The target is the type III-A CRISPR-associated protein Csm2 from Prevotellaceae.

Target sequence: MTPKEIREKARRMYKPIKPNWIIDKADKELPTYAEELGNELVQSGLTNSKIRSIYGEIKRIQIEDYKKCESSFFLLRPKMAYAAGREAKNLGVQLFKFFFDDAYKYVNDEKTFKNFCNLIEAVLAYHKAYGGEEN

Starting nanobody, numbered sequentially along the chain like the target: QVQLQESGGGLVQAGGSLRLSCAASGSISNFDKLGWYRQAPGKQRELVAAILYGDRIYYANSVKGRFTISRDNAANTVYLQMNSLKPEDTAVYYCNVILDYDDEVFGVYWGQGTQVTVSS

Predicted complex (target, then binder):
Amino acid sequence: MTPKEIREKARRMYKPIKPNWIIDKADKELPTYAEELGNELVQSGLTNSKIRSIYGEIKRIQIEDYKKCESSFFLLRPKMAYAAGREAKNLGVQLFKFFFDDAYKYVNDEKTFKNFCNLIEAVLAYHKAYGGEEN
Amino acid sequence: QVQLQESGGGLVQAGGSLRLSCAASGSISNFDKLGWYRQAPGKQRELVAAILYGDRIYYANSVKGRFTISRDNAANTVYLQMNSLKPEDTAVYYCNVILDYDDEVFGVYWGQGTQVTVSS
């Protein structure tokens, strides 16, 4: 499959988040969504090493004040795009890119950033639970 | 596929100015990042300036107030205006473009680099 065909496959596989999980708060459907996506990411070949740089930066921004790190948040999007370009034939990375962008677009303050982080962490926790490689 | 060609580098006295250009072989209107990096000998490559998604502008602290990034979509060109140049700005400058993910030519593209040398 070409990189474009893999991106289109990932697009068809991707199930959108509920925007309220970022804009407002999690609900009881979030854990089920995170479990399903986490498993699909494992089955699609996502490994922790392929997203480690972006997840590490997310964690760094969480530890520091979001207002002080707002430009670092804006740089997350090109960082994710870079990972997707490097891994153009990895379906799991492309699927994760769709998820990341869907959640990212609702973030505009500390509350929505915290909710974004919670959603990312839930998905990655299930990715690990379903056998996503750490090493 | 998109090719990038930098120009406008050279030798300049401290306090002088240079304008770098990065001509793309295709449209850069839809992008995740249009950026300039630099690498001095023996040092890590660093991001100097970028136009980001949503037209947000980034500058490294070392160049704020002296450098200005801009673009001309009709010419498919990214610019870096460098004013008040210092010897520590001496480096090879690289254009970097990340096109929009939904673009048929989505990818990460690098130019070959242009040397900037600032003498004291």

All structures and effects on binding described here are inferred by computation, and none has been observed experimentally.

## Mutant 1: L52I/Y101E

In the starting nanobody, which is the first reference, Leu52 of CDR2 rests against the target's Phe74 and Leu75. Tyr101 of CDR3 lies against the target's Arg7, Lys97 and Phe98 and hydrogen-bonds to Gln94. Replacing them with isoleucine and glutamate is predicted to diminish binding, so the reference stands. The mutant has no reliable bound model. Altered branching at 52 or loss of the ring at 101 could be responsible, but the pair cannot be separated.

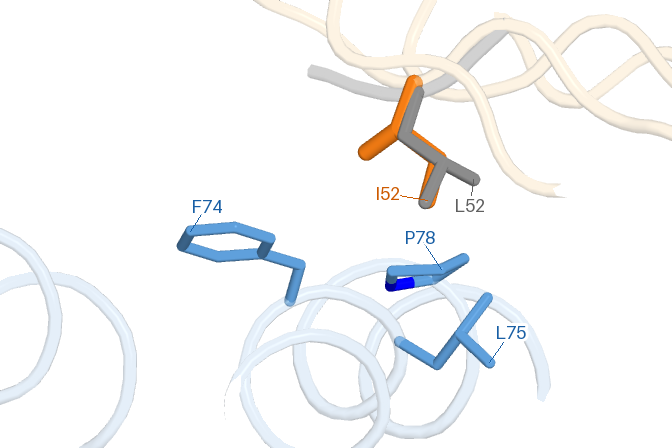
L52I overlaid on the reference pose near the target's Phe74, Leu75 and Pro78, with the old side chain gray, the new one orange and target residues blue. Here and below, any dashes link polar atoms that lie close in one sampled model; some don't hold up in repeat predictions, and the text doesn't count them.

## Mutant 2: D32E

Asp32 of CDR1 forms a salt bridge with the target's Arg77 and touches Ala81. Lengthening it to glutamate is predicted to boost binding, and this mutant becomes the reference. Glu32 keeps both contacts. In CDR3, Tyr101 gains a backbone hydrogen bond to the target's Arg7, while Phe106 leaves Ala81. The extra methylene may let the carboxylate meet Arg77 with less strain.

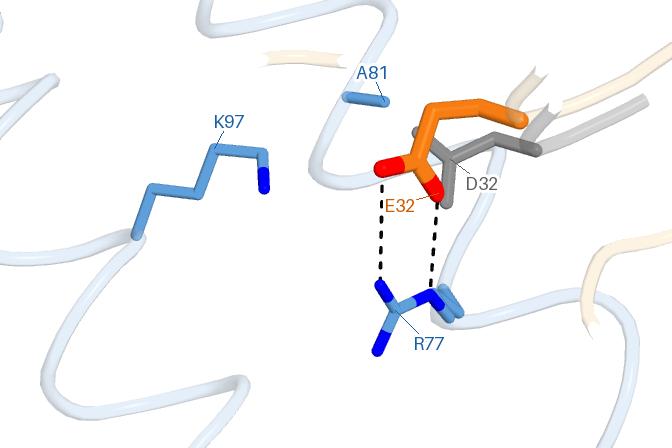
D32E with the target's Arg77, Ala81 and Lys97.

## Mutant 3: Y58F

Tyr58 of CDR2 leans on the target's Leu75. Removing its hydroxyl is predicted to be harmless but brings no clear gain, and the tyrosine stays. Phe58 makes the same contact, which suggests that the ring supplies what this nonpolar partner needs.

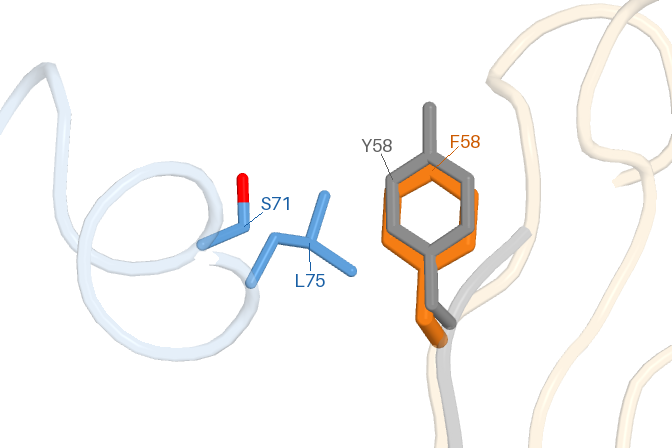
Y58F with the target's Ser71 and Leu75.

## Mutant 4: V108Y

Val108 of CDR3 sits against the target's Tyr82. A tyrosine in its place is predicted to be harmful, and the reference is unchanged.

Tyr108 still meets Tyr82, but contacts shift elsewhere. The binder's Arg56 gains a hydrogen bond to the target's Tyr104, Asp100 pairs with Arg7, and Phe106 returns to Ala81. Meanwhile, the binder's Tyr101 loses its packing against Arg7 and Lys97 and its hydrogen bond to Gln94. In this background, the rearrangement appears to cost more than it returns.

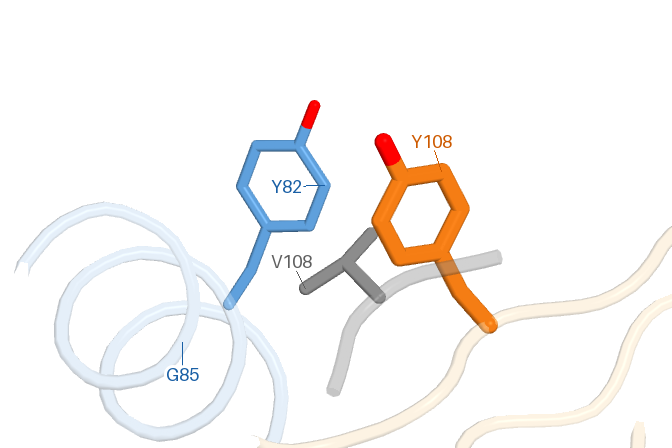
V108Y with the target's Tyr82 and Gly85.

## Mutant 5: I98A/E104D

Both replacements shorten CDR3 side chains. In the reference, Ile98 contacts the target's Tyr82, and Glu104 only grazes the target's Arg7. Together they are predicted to diminish binding sharply, and neither is kept. No dependable complex emerges. Loss of nonpolar bulk at 98 is a plausible cause, although an effect of Asp104 on the loop cannot be excluded.

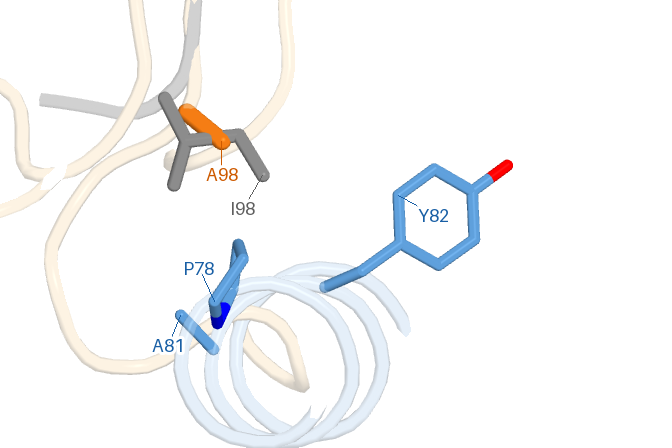
I98A overlaid on the reference pose near the target's Pro78, Ala81 and Tyr82.

## Mutant 6: Y53K

Tyr53 of CDR2 lies against the target's Arg77. Lysine here is predicted to be very harmful and is discarded. The mutant's placement on the target is uncertain, but chemistry suggests a reason. An aromatic ring offers a favorable face to arginine's guanidinium group, whereas lysine removes that face and brings a like charge.

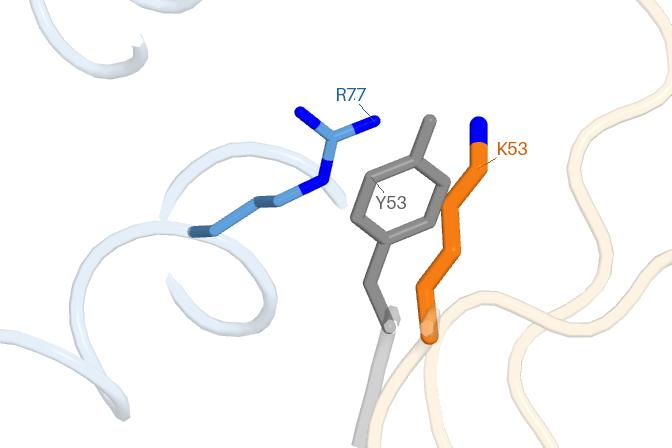
Y53K overlaid on the reference pose beside the target's Arg77.

## Mutant 7: Y58S/D102N

Tyr58 covers the target's Leu75, and Asp102 of CDR3 forms a salt bridge with the target's Arg11. The move to serine and asparagine is predicted to diminish binding, leaving the reference in place. Ser58 scarcely reaches Leu75, and Asn102 holds Arg11 by a neutral hydrogen bond. The binder's Glu32 gains a salt bridge to the target's Lys97, apparently without making up the difference. Either weakened contact, or both, could explain the decline.

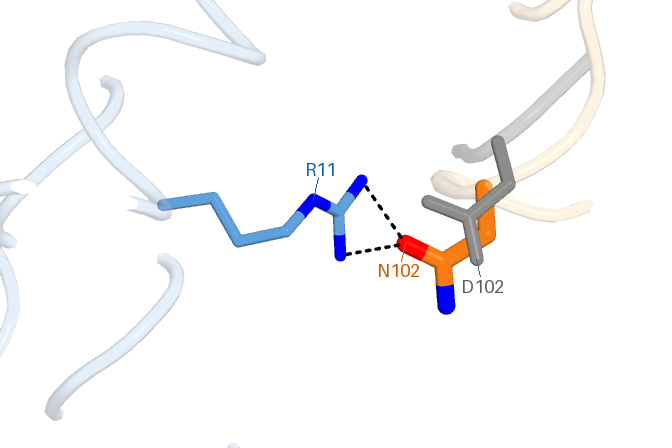
D102N with the target's Arg11.

## Mutant 8: Y101P

The binder's Tyr101 contacts the target's Arg7, Lys97 and Phe98, with a hydrogen bond to Gln94 and a backbone one to Arg7. With proline in its place, binding is predicted to diminish greatly, so the tyrosine remains. The bound arrangement cannot be modelled with confidence. Besides removing the aromatic ring, proline restricts the backbone and lacks an amide hydrogen, so it may distort CDR3.

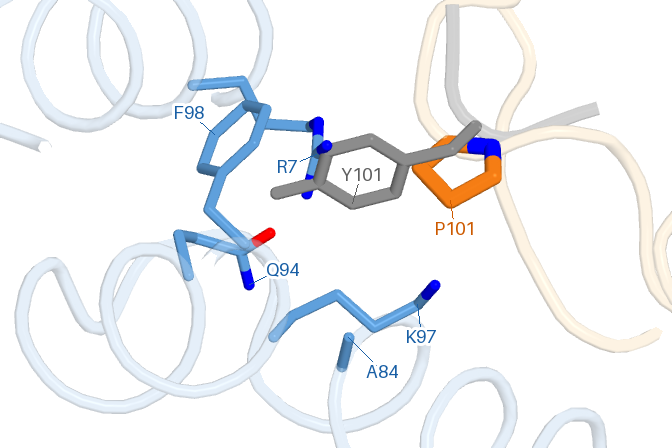
Y101P with the target's Arg7, Ala84, Gln94, Lys97 and Phe98.

## Mutant 9: Y53L/F106L

Two aromatic residues become leucine: Tyr53, which adjoins the target's Arg77, and Phe106, which lies over the target's Arg7, Ala84 and Gly85. The combination is predicted to be severely harmful and is dropped. No convincing bound model results. Leucine is nonpolar but lacks a flat face to lay against an arginine or the small residues of a helix. This fits the result with Lys53, though the share of each replacement is unknown.

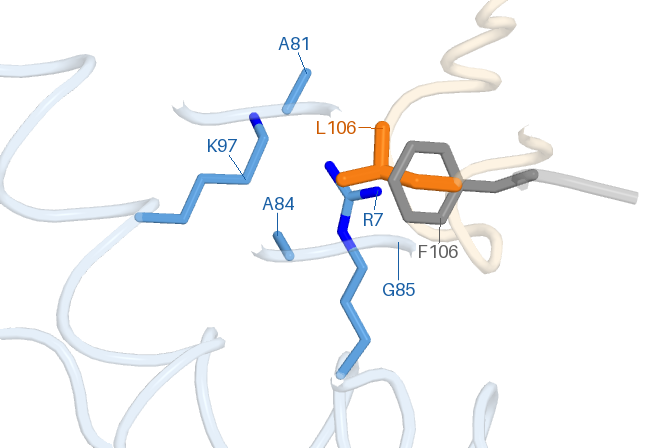
F106L with the target's Arg7, Ala81, Ala84, Gly85 and Lys97.

## Mutant 10: Y101H/D103K

Histidine replaces the binder's Tyr101, which touches the target's Arg7, Gln94, Lys97 and Phe98. Lysine replaces Asp103, which makes a backbone hydrogen bond to Arg7. This pair is predicted to diminish binding steeply, and the reference is retained. The mutant finds no well-defined position on the target. Charge reversal near the target's basic Lys4, Arg7 and Arg11 is a reasonable suspect, but the histidine may also contribute.

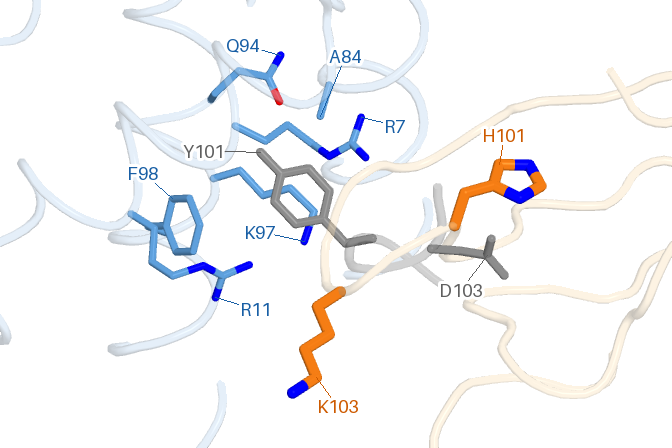
Y101H/D103K overlaid on the reference pose near the target's Arg7, Arg11, Gln94, Lys97 and Phe98.

## Mutant 11: D102G

The binder's Asp102, the salt-bridge partner of the target's Arg11, is replaced alone by glycine. The change is predicted to be highly harmful and is not adopted. There is no trustworthy complex to inspect. Glycine removes the charge and loosens the backbone, and both may matter. The milder decline of the Asn102 mutant, which still hydrogen-bonds to Arg11, is consistent with this reading.

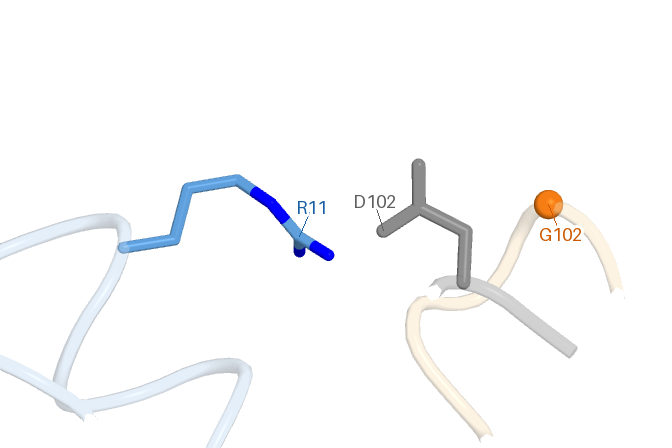
D102G with the target's Arg11.

## Mutant 12: I57F/V108Y

Ile57 of CDR2 has no persistent contact with the target, and Val108 rests on the target's Tyr82. Making both aromatic is predicted to boost binding, and this mutant is the new reference.

Phe57 brushes the target's Phe74, and Tyr108 stays against Tyr82. The binder's Arg56 now hydrogen-bonds to the target's Tyr104 and the backbone of Val107, and Glu32 adds packing against Arg77. The binder's Ile98 leaves Tyr82, while Tyr101 loses its packing against Arg7 and its bond to Gln94.

V108Y alone is predicted to be harmful on the same reference, so I57F makes the difference when Tyr108 is present. Its faint contact hardly explains this, and it may instead help position CDR2.

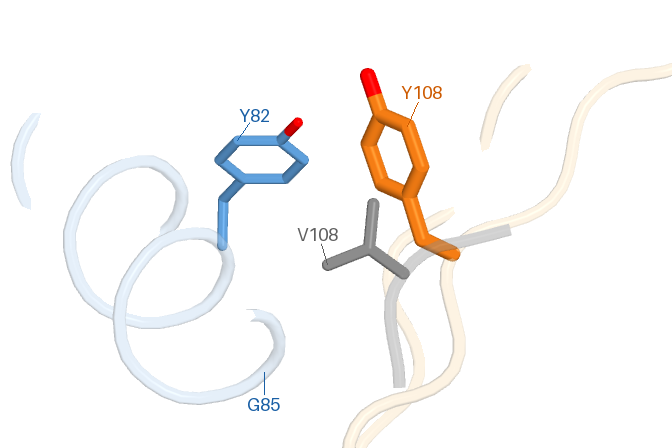
V108Y with the target's Tyr82 and Gly85.

## Mutant 13: Y58F

In the new reference, the binder's Tyr58 touches the target's Ser71 as well as Leu75. Phenylalanine is again predicted to be harmless, without a clear benefit, and is not carried forward. Phe58 preserves both contacts, so the hydroxyl seems dispensable in either background.

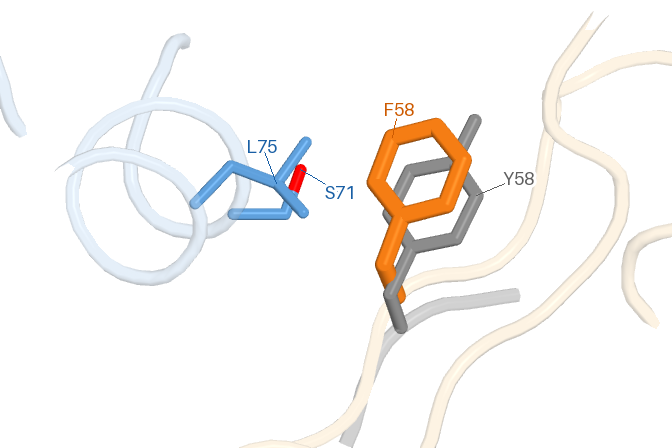
Y58F with the target's Ser71 and Leu75.

## Mutant 14: L52G

The binder's Leu52 nestles against the target's Phe74 and Leu75. Removing its side chain is predicted to diminish binding drastically, and the leucine is kept. The mutant yields no credible complex. Glycine probably leaves a gap over this hydrophobic patch and may also make CDR2 more flexible.

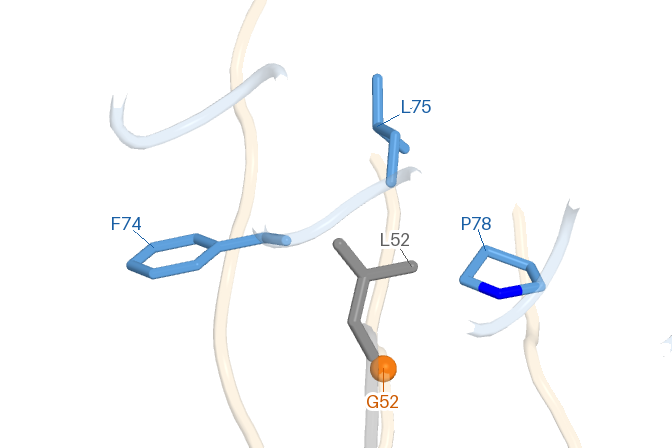
L52G overlaid on the reference pose near the target's Phe74, Leu75 and Pro78.

## Mutant 15: Y108K

The binder's Tyr108 lies against the target's Tyr82. A lysine here is predicted to be very harmful, so the reference holds. The bound geometry is unresolved. Valine and tyrosine both offer Tyr82 a largely nonpolar surface, which a flexible, charged side chain probably cannot match.

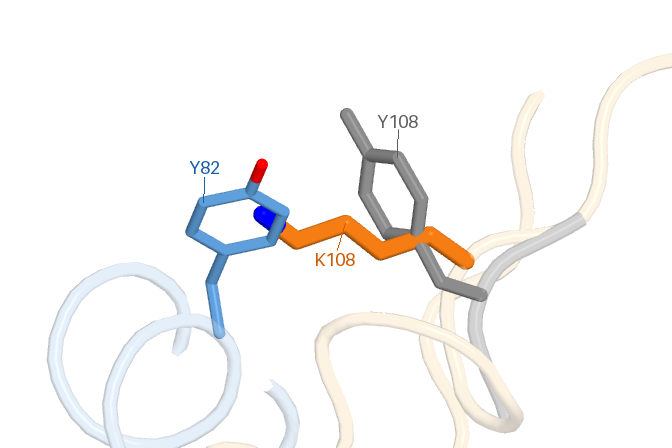
Y108K overlaid on the reference pose beside the target's Tyr82.

## Mutant 16: Y101D

In the current reference, the binder's Tyr101 no longer has any lasting contact with the target. Aspartate in its place is predicted to be helpful, and the replacement is kept. Asp101 only skims the target's Arg7, while the binder's Val105 gains packing against that arginine.

Added negative charge near a basic surface may help, as may a small adjustment of the loop. The earlier mutants with glutamate, proline or histidine here all remove a tyrosine that is still engaged, and two carry a second replacement. What this position accepts therefore seems to depend on its surroundings.

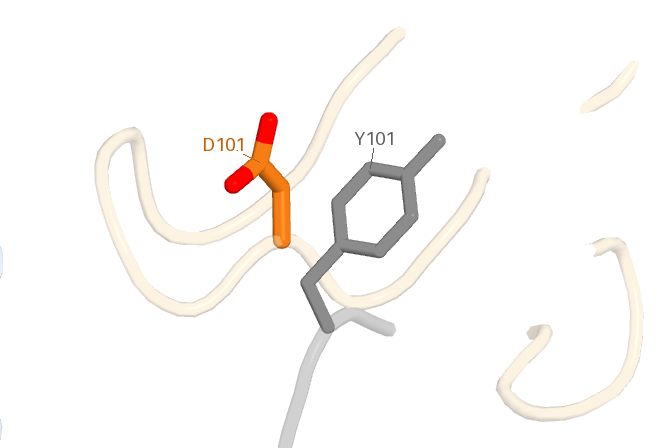
Close-up of Y101D, with no target residue near enough to be drawn.

## What the target asks of a binder

The best design overall is mutant 16, which carries D32E/I57F/Y101D/V108Y. It is predicted to bind far better than the starting nanobody, with moderate confidence in the modelled interface.

Final sequence: QVQLQESGGGLVQAGGSLRLSCAASGSISNFEKLGWYRQAPGKQRELVAAILYGDRFYYANSVKGRFTISRDNAANTVYLQMNSLKPEDTAVYYCNVILDDDDEVFGYYWGQGTQVTVSS

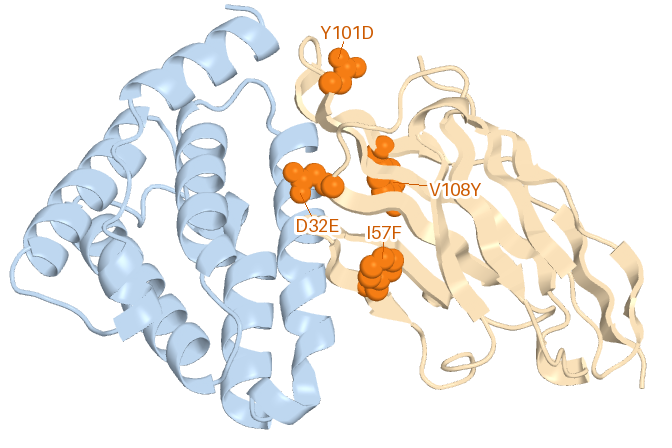
The whole final complex, with the target pale blue, the binder pale orange and the side chains that differ from the start as orange spheres.

The predictions favor nonpolar cover along the target's helical surface from Phe74 to Gly85. The binder's Leu52 meets Phe74 and Leu75, aided at Leu75 by framework Leu47 and a ring at 58, either tyrosine or phenylalanine. Arg56 lies on Phe74 and hydrogen-bonds to the target's Tyr104 and Val107. The binder's Lys33 and Ile98 cover Pro78, Phe106 spans Ala81, Ala84 and Gly85, and Tyr108 meets Tyr82. Tyrosine at 108 is favored in combination with Phe57.

The target's basic residues favor acidic and aromatic partners. The binder's Tyr53 lies against Arg77, and Glu32 pairs with both Arg77 and Lys97, despite a nearby like charge on the target's Asp101. Arg7 pairs with the binder's Asp100 and is flanked by Val105 and Phe106. Aspartate is favored at binder position 101 once the tyrosine there has disengaged. It is also favored at 102, although that residue's earlier bridge to Arg11 is not among the final contacts.

The predictions argue against lysine at binder positions 53 and 108, glycine at 52 and 102, and proline at 101. On the weaker evidence of paired replacements, they also discourage smaller side chains at 58, 98 and 106, and a positive charge at 103.